# Side-chain changes in a minibinder against a minor capsid protein

The site on this minor capsid protein from a Bacillota bacterium posed a mixed chemical problem. Its largely helical surface placed aromatic and aliphatic side chains beside charged ones, so a binder had to cover nonpolar patches while accommodating groups that are costly to remove from water.

Target sequence: MSKGFTVTANIDIPVHLKRIHNDAFWKFAANEWKRLYTPWVPYRTGTLSQQTTITPGEISHTVPYAYKTYNGIGMHFRKNKHPLASAEWDKAAEPSQKGKLIDAMQNYVDSGRLKL

Starting binder, 82 residues: QLSRRQKKKYLRLIIVAFFYKAMLAIRQKFLKALDEDEEEEDYEDEDGEDEEEIKAAMKQKFKAEMEEMQKEIDRLDAELAQ

Backbone model:
Amino acid sequence: MSKGFTVTANIDIPVHLKRIHNDAFWKFAANEWKRLYTPWVPYRTGTLSQQTTITPGEISHTVPYAYKTYNGIGMHFRKNKHPLASAEWDKAAEPSQKGKLIDAMQNYVDSGRLKL
Amino acid sequence: QLSRRQKKKYLRLIIVAFFYKAMLAIRQKFLKALDEDEEEEDYEDEDGEDEEEIKAAMKQKFKAEMEEMQKEIDRLDAELAQ
């Protein structure tokens, strides 16, 4: 039963880094990326950004209107709560947030939570 | 036999690849949903004829974005293979 959309990515991992390919690492990645792009997610009641499920490497926005809001052609978004609100919020967030995602995941590995 | 610096380089590449593959995958699912005419709830507006033009514009926009993302994925995969 699809009530929105799901982002899933499969990554081929070099053998020397095979230990990062686990559920905890990819769940952290998905959760962190969702947190980082949330300021670009349109906000009327907050439900679009709040009703999400996170599984390893996967972010699901579960409200039924997520699909149309993400496509956003011709839409005007309220800016009072999320001044950066945008269609395709993952792409809009990329220029400022991709580096932060990389840093957070490298820190996750460096903190010893992931045994390399 | 990788050094700590090399491990950090590969980790960075893997994370960036994850990022672009995730952005690609969401657009693939949206293109599939548009083709399957998947509407789960009936909203009050029916835009009939304009709906097809909107769908075509969305498809073209997503296909162009996916080509950009695939180029980055190909570059990253080649770098990881070194």

All complexes were modeled, and all binding outcomes were predicted rather than measured. Each step mutated the best binder so far, called the parent.

## 1. Met23 to Glu

On a first look, Met23 to Glu seemed to hurt predicted binding. Met23, in the binder's first helix, had rested against target Lys91, whereas the variant could not be placed reliably. A carboxylate near target Asp90 and Glu94 may have been unfavorable in this setting. The parent was kept.

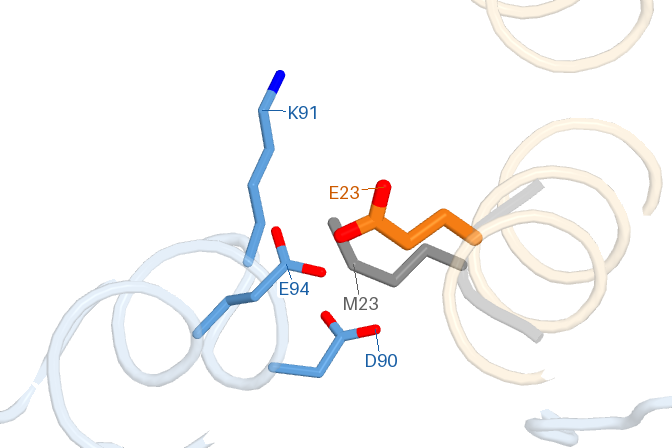
Met23 to Glu, with the old side chain in gray, the new one in orange, and target Asp90, Lys91 and Glu94 in blue. Here and below, any dashes link polar atoms that lie close in one sampled model; some don't hold up in repeat predictions, and the text doesn't count them.

## 2. Phe18 to Met and Glu39 to Asp

Once Phe18 to Met and Glu39 to Asp were introduced, the design became a tighter binder in the prediction. Phe18 had touched target Ala9, Ile11, Trp26, Ala29 and Gly57, of which Met18 kept Ile11 and Trp26. Position 39 made no persistent contact in either form. A flexible nonpolar chain may have fitted more easily than the ring, although neither mutation was tested alone. Both were carried forward.

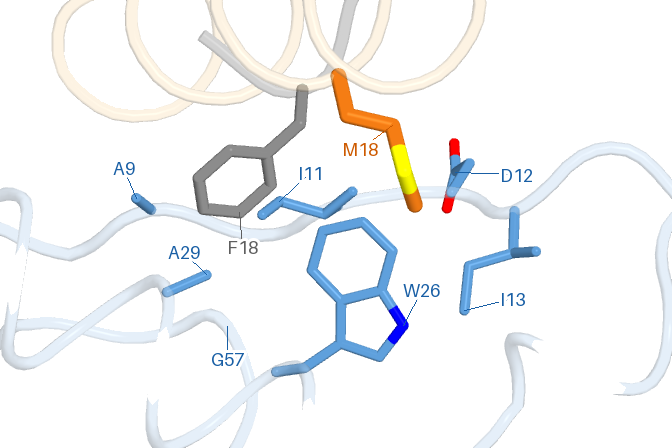
Phe18 to Met, near target Ala9, Ile11, Trp26 and Ala29.

## 3. Lys7 to Tyr

Lys7 to Tyr underperformed the parent in predicted binding. Early in the first helix, Lys7 had contacted target Leu116 and hydrogen-bonded to its backbone. Tyr7 lay against target Leu17 and Leu116 without that bond, and binder Tyr20 lost its packing with target Glu94. The added nonpolar contact apparently did not compensate, and lysine stayed.

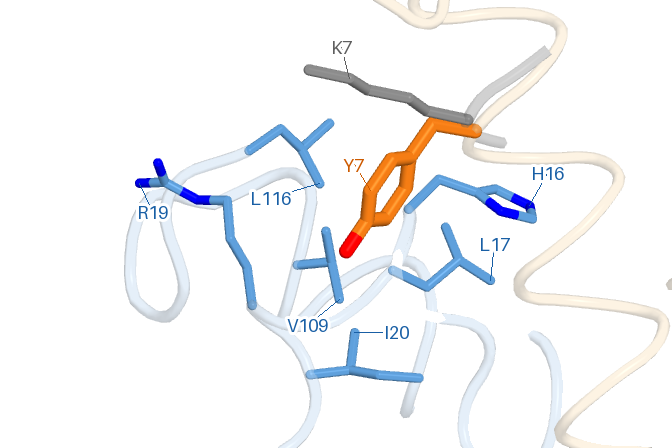
Lys7 to Tyr, beside target Leu17 and Leu116.

## 4. Met23 to Glu

Tried on the updated parent, Met23 to Glu seemed to hurt predicted binding severely. Methionine's contact with target Lys91 gave way to an uncertain placement of the binder, again suggesting an uncompensated charge near acidic target residues. The mutation was dropped.

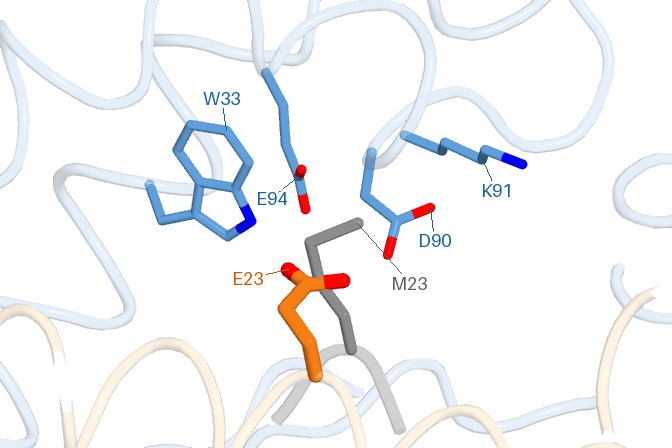
Met23 to Glu, with target Trp33, Asp90, Lys91 and Glu94.

## 5. Phe30 to Ala

With Phe30 to Ala, the design was predicted to bind more tightly. The first-helix ring had met target Phe5, Tyr67, Tyr70 and Asn71, while alanine retained only the tyrosines. Elsewhere, binder Arg12 gained a salt bridge to target Asp103 and a hydrogen bond to Gln106, while binder Lys7 and Lys8 lost hydrogen bonds. Removing bulk may have let the helix settle differently along its length. This variant became the parent.

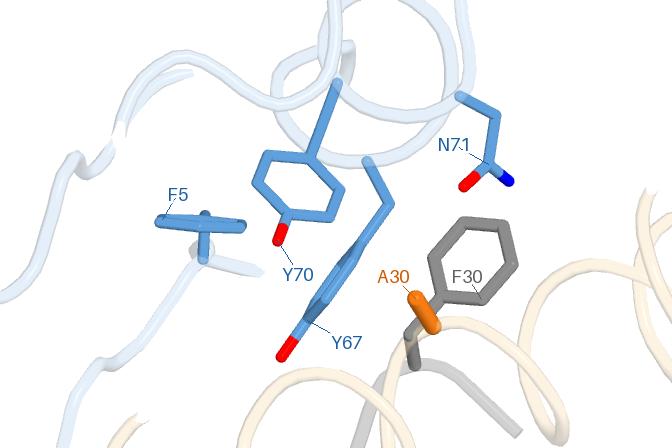
Phe30 to Ala, among target Phe5, Tyr67, Tyr70 and Asn71.

## 6. Leu11 to Met

Leu11 to Met fell short of the parent in computed binding. Both first-helix side chains touched target Ile20, Val109 and Leu116. Binder Arg12 lost its contacts with target Gln106, although binder Glu65 gained a salt bridge to target Lys91. Leucine's branched shape possibly suited this aliphatic patch better, and it was retained.

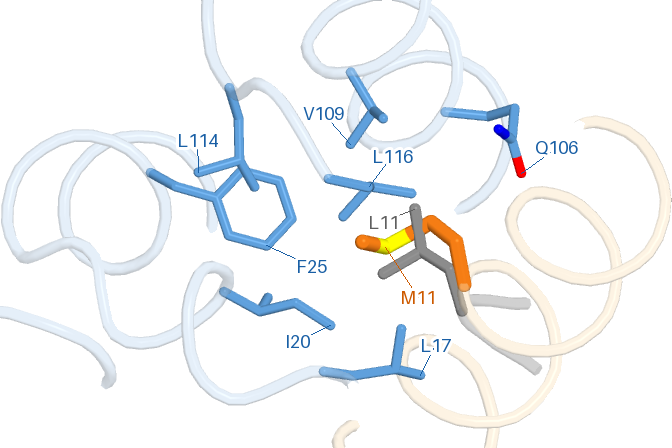
Leu11 to Met, facing target Ile20, Val109 and Leu116.

## 7. Leu34 to Ile

Leu34 to Ile appeared neutral for predicted binding. Late in the first helix, Leu34 had leaned on target Asn71, whereas isoleucine only grazed Asn71 and Ile73. Contacts gained by binder Lys21 and Ala22 may have offset those lost between binder Arg12 and target Gln106. The parent was unchanged.

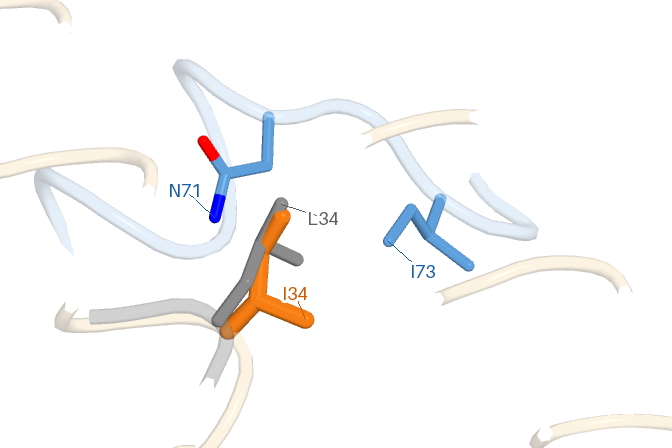
Leu34 to Ile, beside target Asn71 and Ile73.

## 8. Lys7 to Ala, Ile15 to Val, Phe19 to Ile and Met58 to Phe

Once Lys7 to Ala, Ile15 to Val, Phe19 to Ile and Met58 to Phe were combined, modeled binding weakened. Ala7 lost target Leu17 and scarcely reached Leu116. Val15 kept target Ile102 and Met105 and added Leu101, while Ile19 kept target Trp33, Lys98 and Leu101 but lost Glu94. In the second helix, Phe58 added target Asn71 to the Ile73 contact. Smaller first-helix side chains may have filled the interface less well, but no single mutation could be blamed. None was kept.

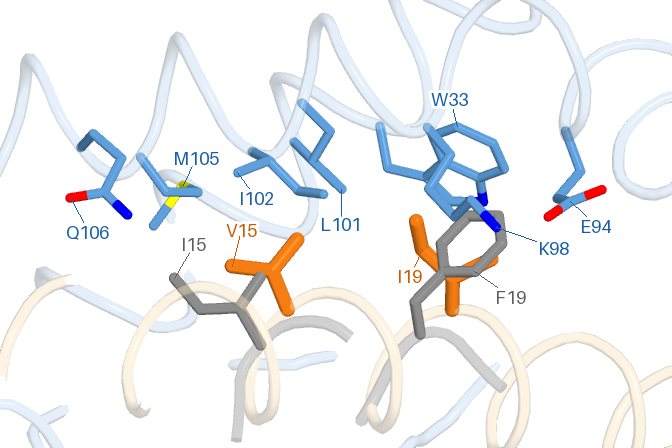
Phe19 to Ile and Ile15 to Val, with target Trp33, Leu101, Ile102 and Met105.

## 9. Phe19 to Arg and Ile54 to Asp

Phe19 to Arg with Ile54 to Asp fell far below the parent in predicted binding. Phe19 had covered target Trp33, Glu94, Lys98 and Leu101, and second-helix Ile54 had met target Ile73. No dependable complex emerged, plausibly because both mutations put charges where nonpolar side chains had packed. Both were discarded.

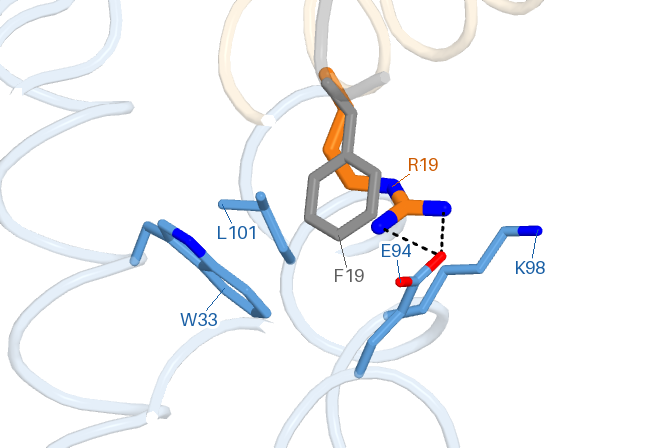
Phe19 to Arg, near target Trp33, Glu94, Lys98 and Leu101.

## 10. Asp37 to Tyr

Asp37 to Tyr seemed to leave predicted binding about the same. Asp37, late in the first helix, had no stable target partner, while tyrosine reached target Lys68. Contact with a flexible lysine may have been worth little, and the parent stood.

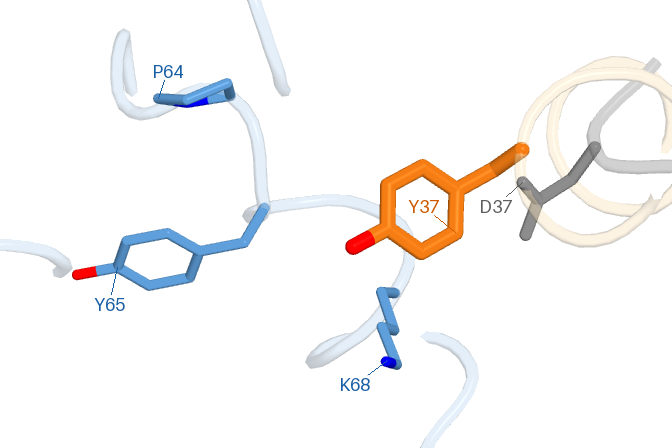
Asp37 to Tyr, near target Pro64, Tyr65 and Lys68.

## 11. Lys7 to Asp and Glu65 to Val

After Lys7 to Asp and Glu65 to Val, the design was expected to bind far more weakly. Lys7 had lain along target Leu17 and Leu116, and second-helix Glu65 had touched target Lys91 near the like-charged Glu88. The variant's position was unresolved. Short, charged aspartate was probably a poor neighbor for the leucines, though the valine's effect could not be separated. The parent was retained.

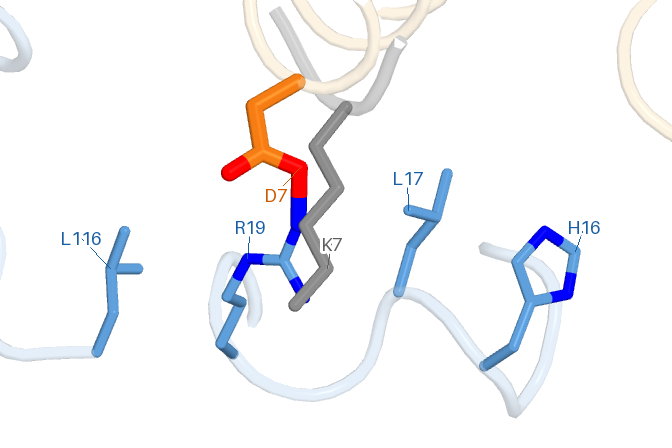
Lys7 to Asp, with target His16, Leu17, Arg19 and Leu116.

## 12. Met23 to Asn, Ala30 to His, Leu34 to Tyr and Glu65 to Tyr

Together, Met23 to Asn, Ala30 to His, Leu34 to Tyr and Glu65 to Tyr greatly underperformed the parent in the prediction. Met23 had contacted target Asp90, Lys91 and Glu94; Ala30, target Tyr67 and Tyr70; Leu34, target Asn71; and Glu65, target Lys91. Renewed bulk at position 30 was one possible cause, but the variant gave no trustworthy arrangement to inspect. The set was dropped.

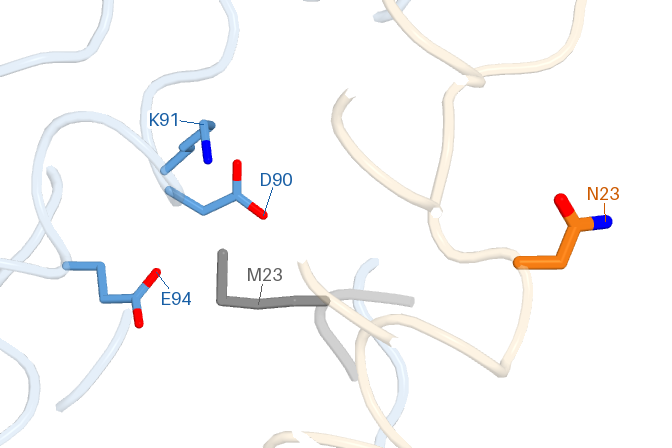
Met23 to Asn, with the variant overlaid on the parent's pose beside target Asp90, Lys91 and Glu94.

## 13. Phe19 to Tyr and Arg27 to Gln

Phe19 to Tyr with Arg27 to Gln appeared to damage predicted binding badly. Phe19 had sat against target Trp33 and Leu101, while first-helix Arg27 had hydrogen-bonded to target Tyr70 and formed salt bridges with Glu88 and Asp90. The variant had no well-defined placement. Burying a hydroxyl, removing a complementary charge, or both could have been responsible. Neither mutation advanced.

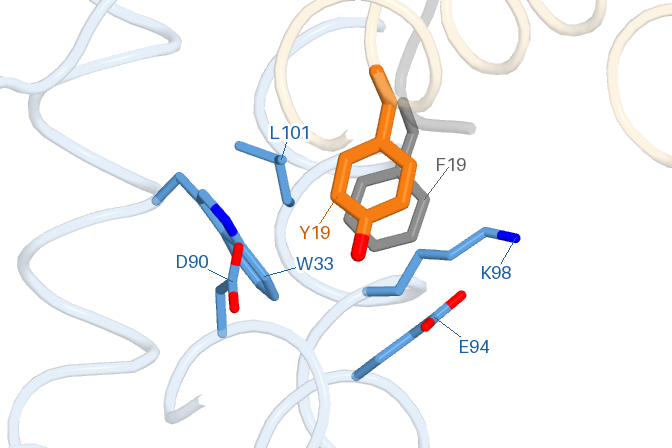
Phe19 to Tyr, among target Trp33, Glu94, Lys98 and Leu101.

## 14. Ala17 to Lys, Met18 to Ile, Ala22 to Met and Met23 to Glu

Once Ala17 to Lys, Met18 to Ile, Ala22 to Met and Met23 to Glu were introduced, predicted binding tightened. The binder shifted on the target, with position 17 still lacking a steady partner. Ile18 kept target Trp26 and exchanged Ala9 and Ile11 for Phe25 and Met105. Where Ala22 had touched target Ala9, Met22 reached target Ala29, Ala30, Trp33 and Gly57.

Position 23 had packed against target Asp90, Lys91 and Glu94. As glutamate it hydrogen-bonded to target Trp33, despite remaining near both acids. Binder Lys29 also gained a salt bridge to target Glu58. The new nonpolar packing may have supported a pose that accommodated Glu23, which had been harmful alone, but individual contributions were not isolated. All four mutations were carried forward.

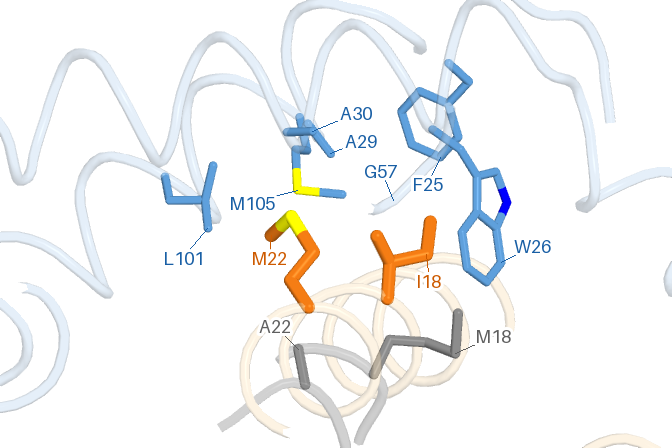
Met18 to Ile and Ala22 to Met, with target Phe25, Trp26, Ala29, Ala30 and Met105.

## 15. Leu11 to Phe

Leu11 to Phe trailed the new parent in computed binding. Leucine had touched target Val109 and Leu116, whereas phenylalanine touched Ile20 and Val109. The binder moved, gaining polar contacts through Lys8 and Tyr20 but losing the contact of its Lys55 with target Ile73. As with methionine, the replacement's shape may have fitted less well. Leucine stayed.

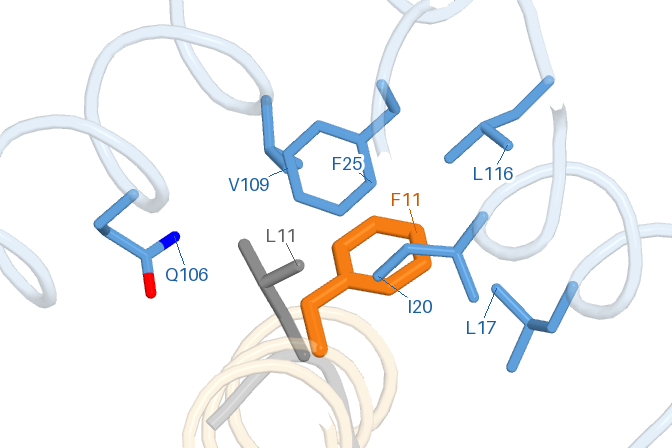
Leu11 to Phe, near target Ile20, Val109 and Leu116.

## 16. Lys7 to Thr, Ile26 to Val, Leu34 to Ala and Glu65 to Ser

Lys7 to Thr, Ile26 to Val, Leu34 to Ala and Glu65 to Ser together seemed to weaken predicted binding sharply. Lys7 had only brushed target Leu116, but Ile26 had met target Tyr70 and Asp90, Leu34 had met target Asn71, and Glu65 had formed a salt bridge with target Lys91. No reliable complex was obtained, perhaps because shortening all these side chains removed too much support. The parent was kept.

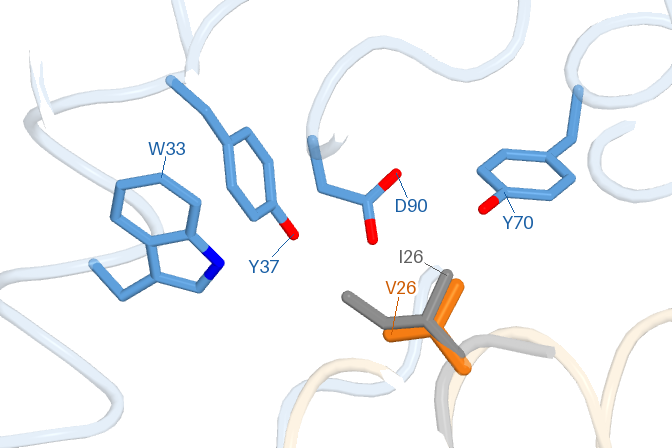
Ile26 to Val, with target Trp33, Tyr37, Tyr70 and Asp90.

## The resulting design and the target's preferences

The best design came from step 14 and was predicted to bind far better than the start, with a confidently modeled interface. It carried Lys17, Ile18, Met22, Glu23, Ala30 and Asp39.

Final sequence: QLSRRQKKKYLRLIIVKIFYKMELAIRQKALKALDEDEDEEDYEDEDGEDEEEIKAAMKQKFKAEMEEMQKEIDRLDAELAQ

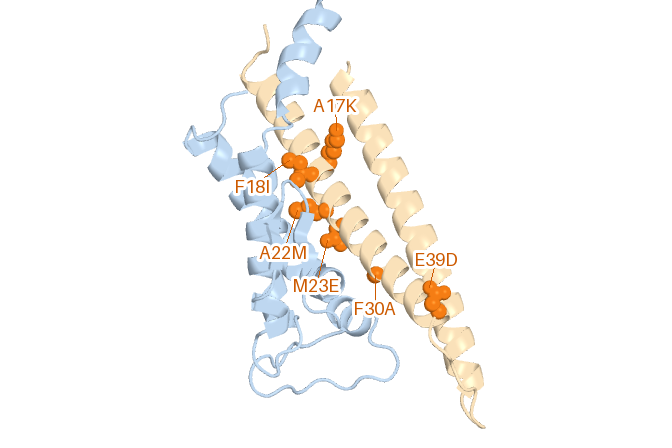
The final complex, with the target in pale blue, the binder in pale orange, and side chains that differ from the start as orange spheres.

The predictions favored a nonpolar face on the binder's first helix: Leu11 against target Val109 and Leu116, Ile15 against target Ile102 and Met105, Ile18 against target Phe25 and Trp26, and Phe19 and Met22 around target Trp33. Further along, they favored Ile26 and a small residue at position 30 beside target Tyr70, with a positive Arg27 paired to target Asp90. The second helix covered target Ile73 with Ile54 and Met58, and paired Lys61 and Glu65 with target Glu88 and Lys91, respectively.

Single mutations gave the clearest support for alanine over phenylalanine at binder position 30, leucine over methionine or phenylalanine at 11, and lysine over tyrosine at 7. Combined mutations argued more tentatively against polar groups at 19, charge at 54, loss of charge at 27, and trimming several contacts at once. Glutamate at 23 was disfavored alone and accommodated only alongside neighboring mutations in a shifted pose.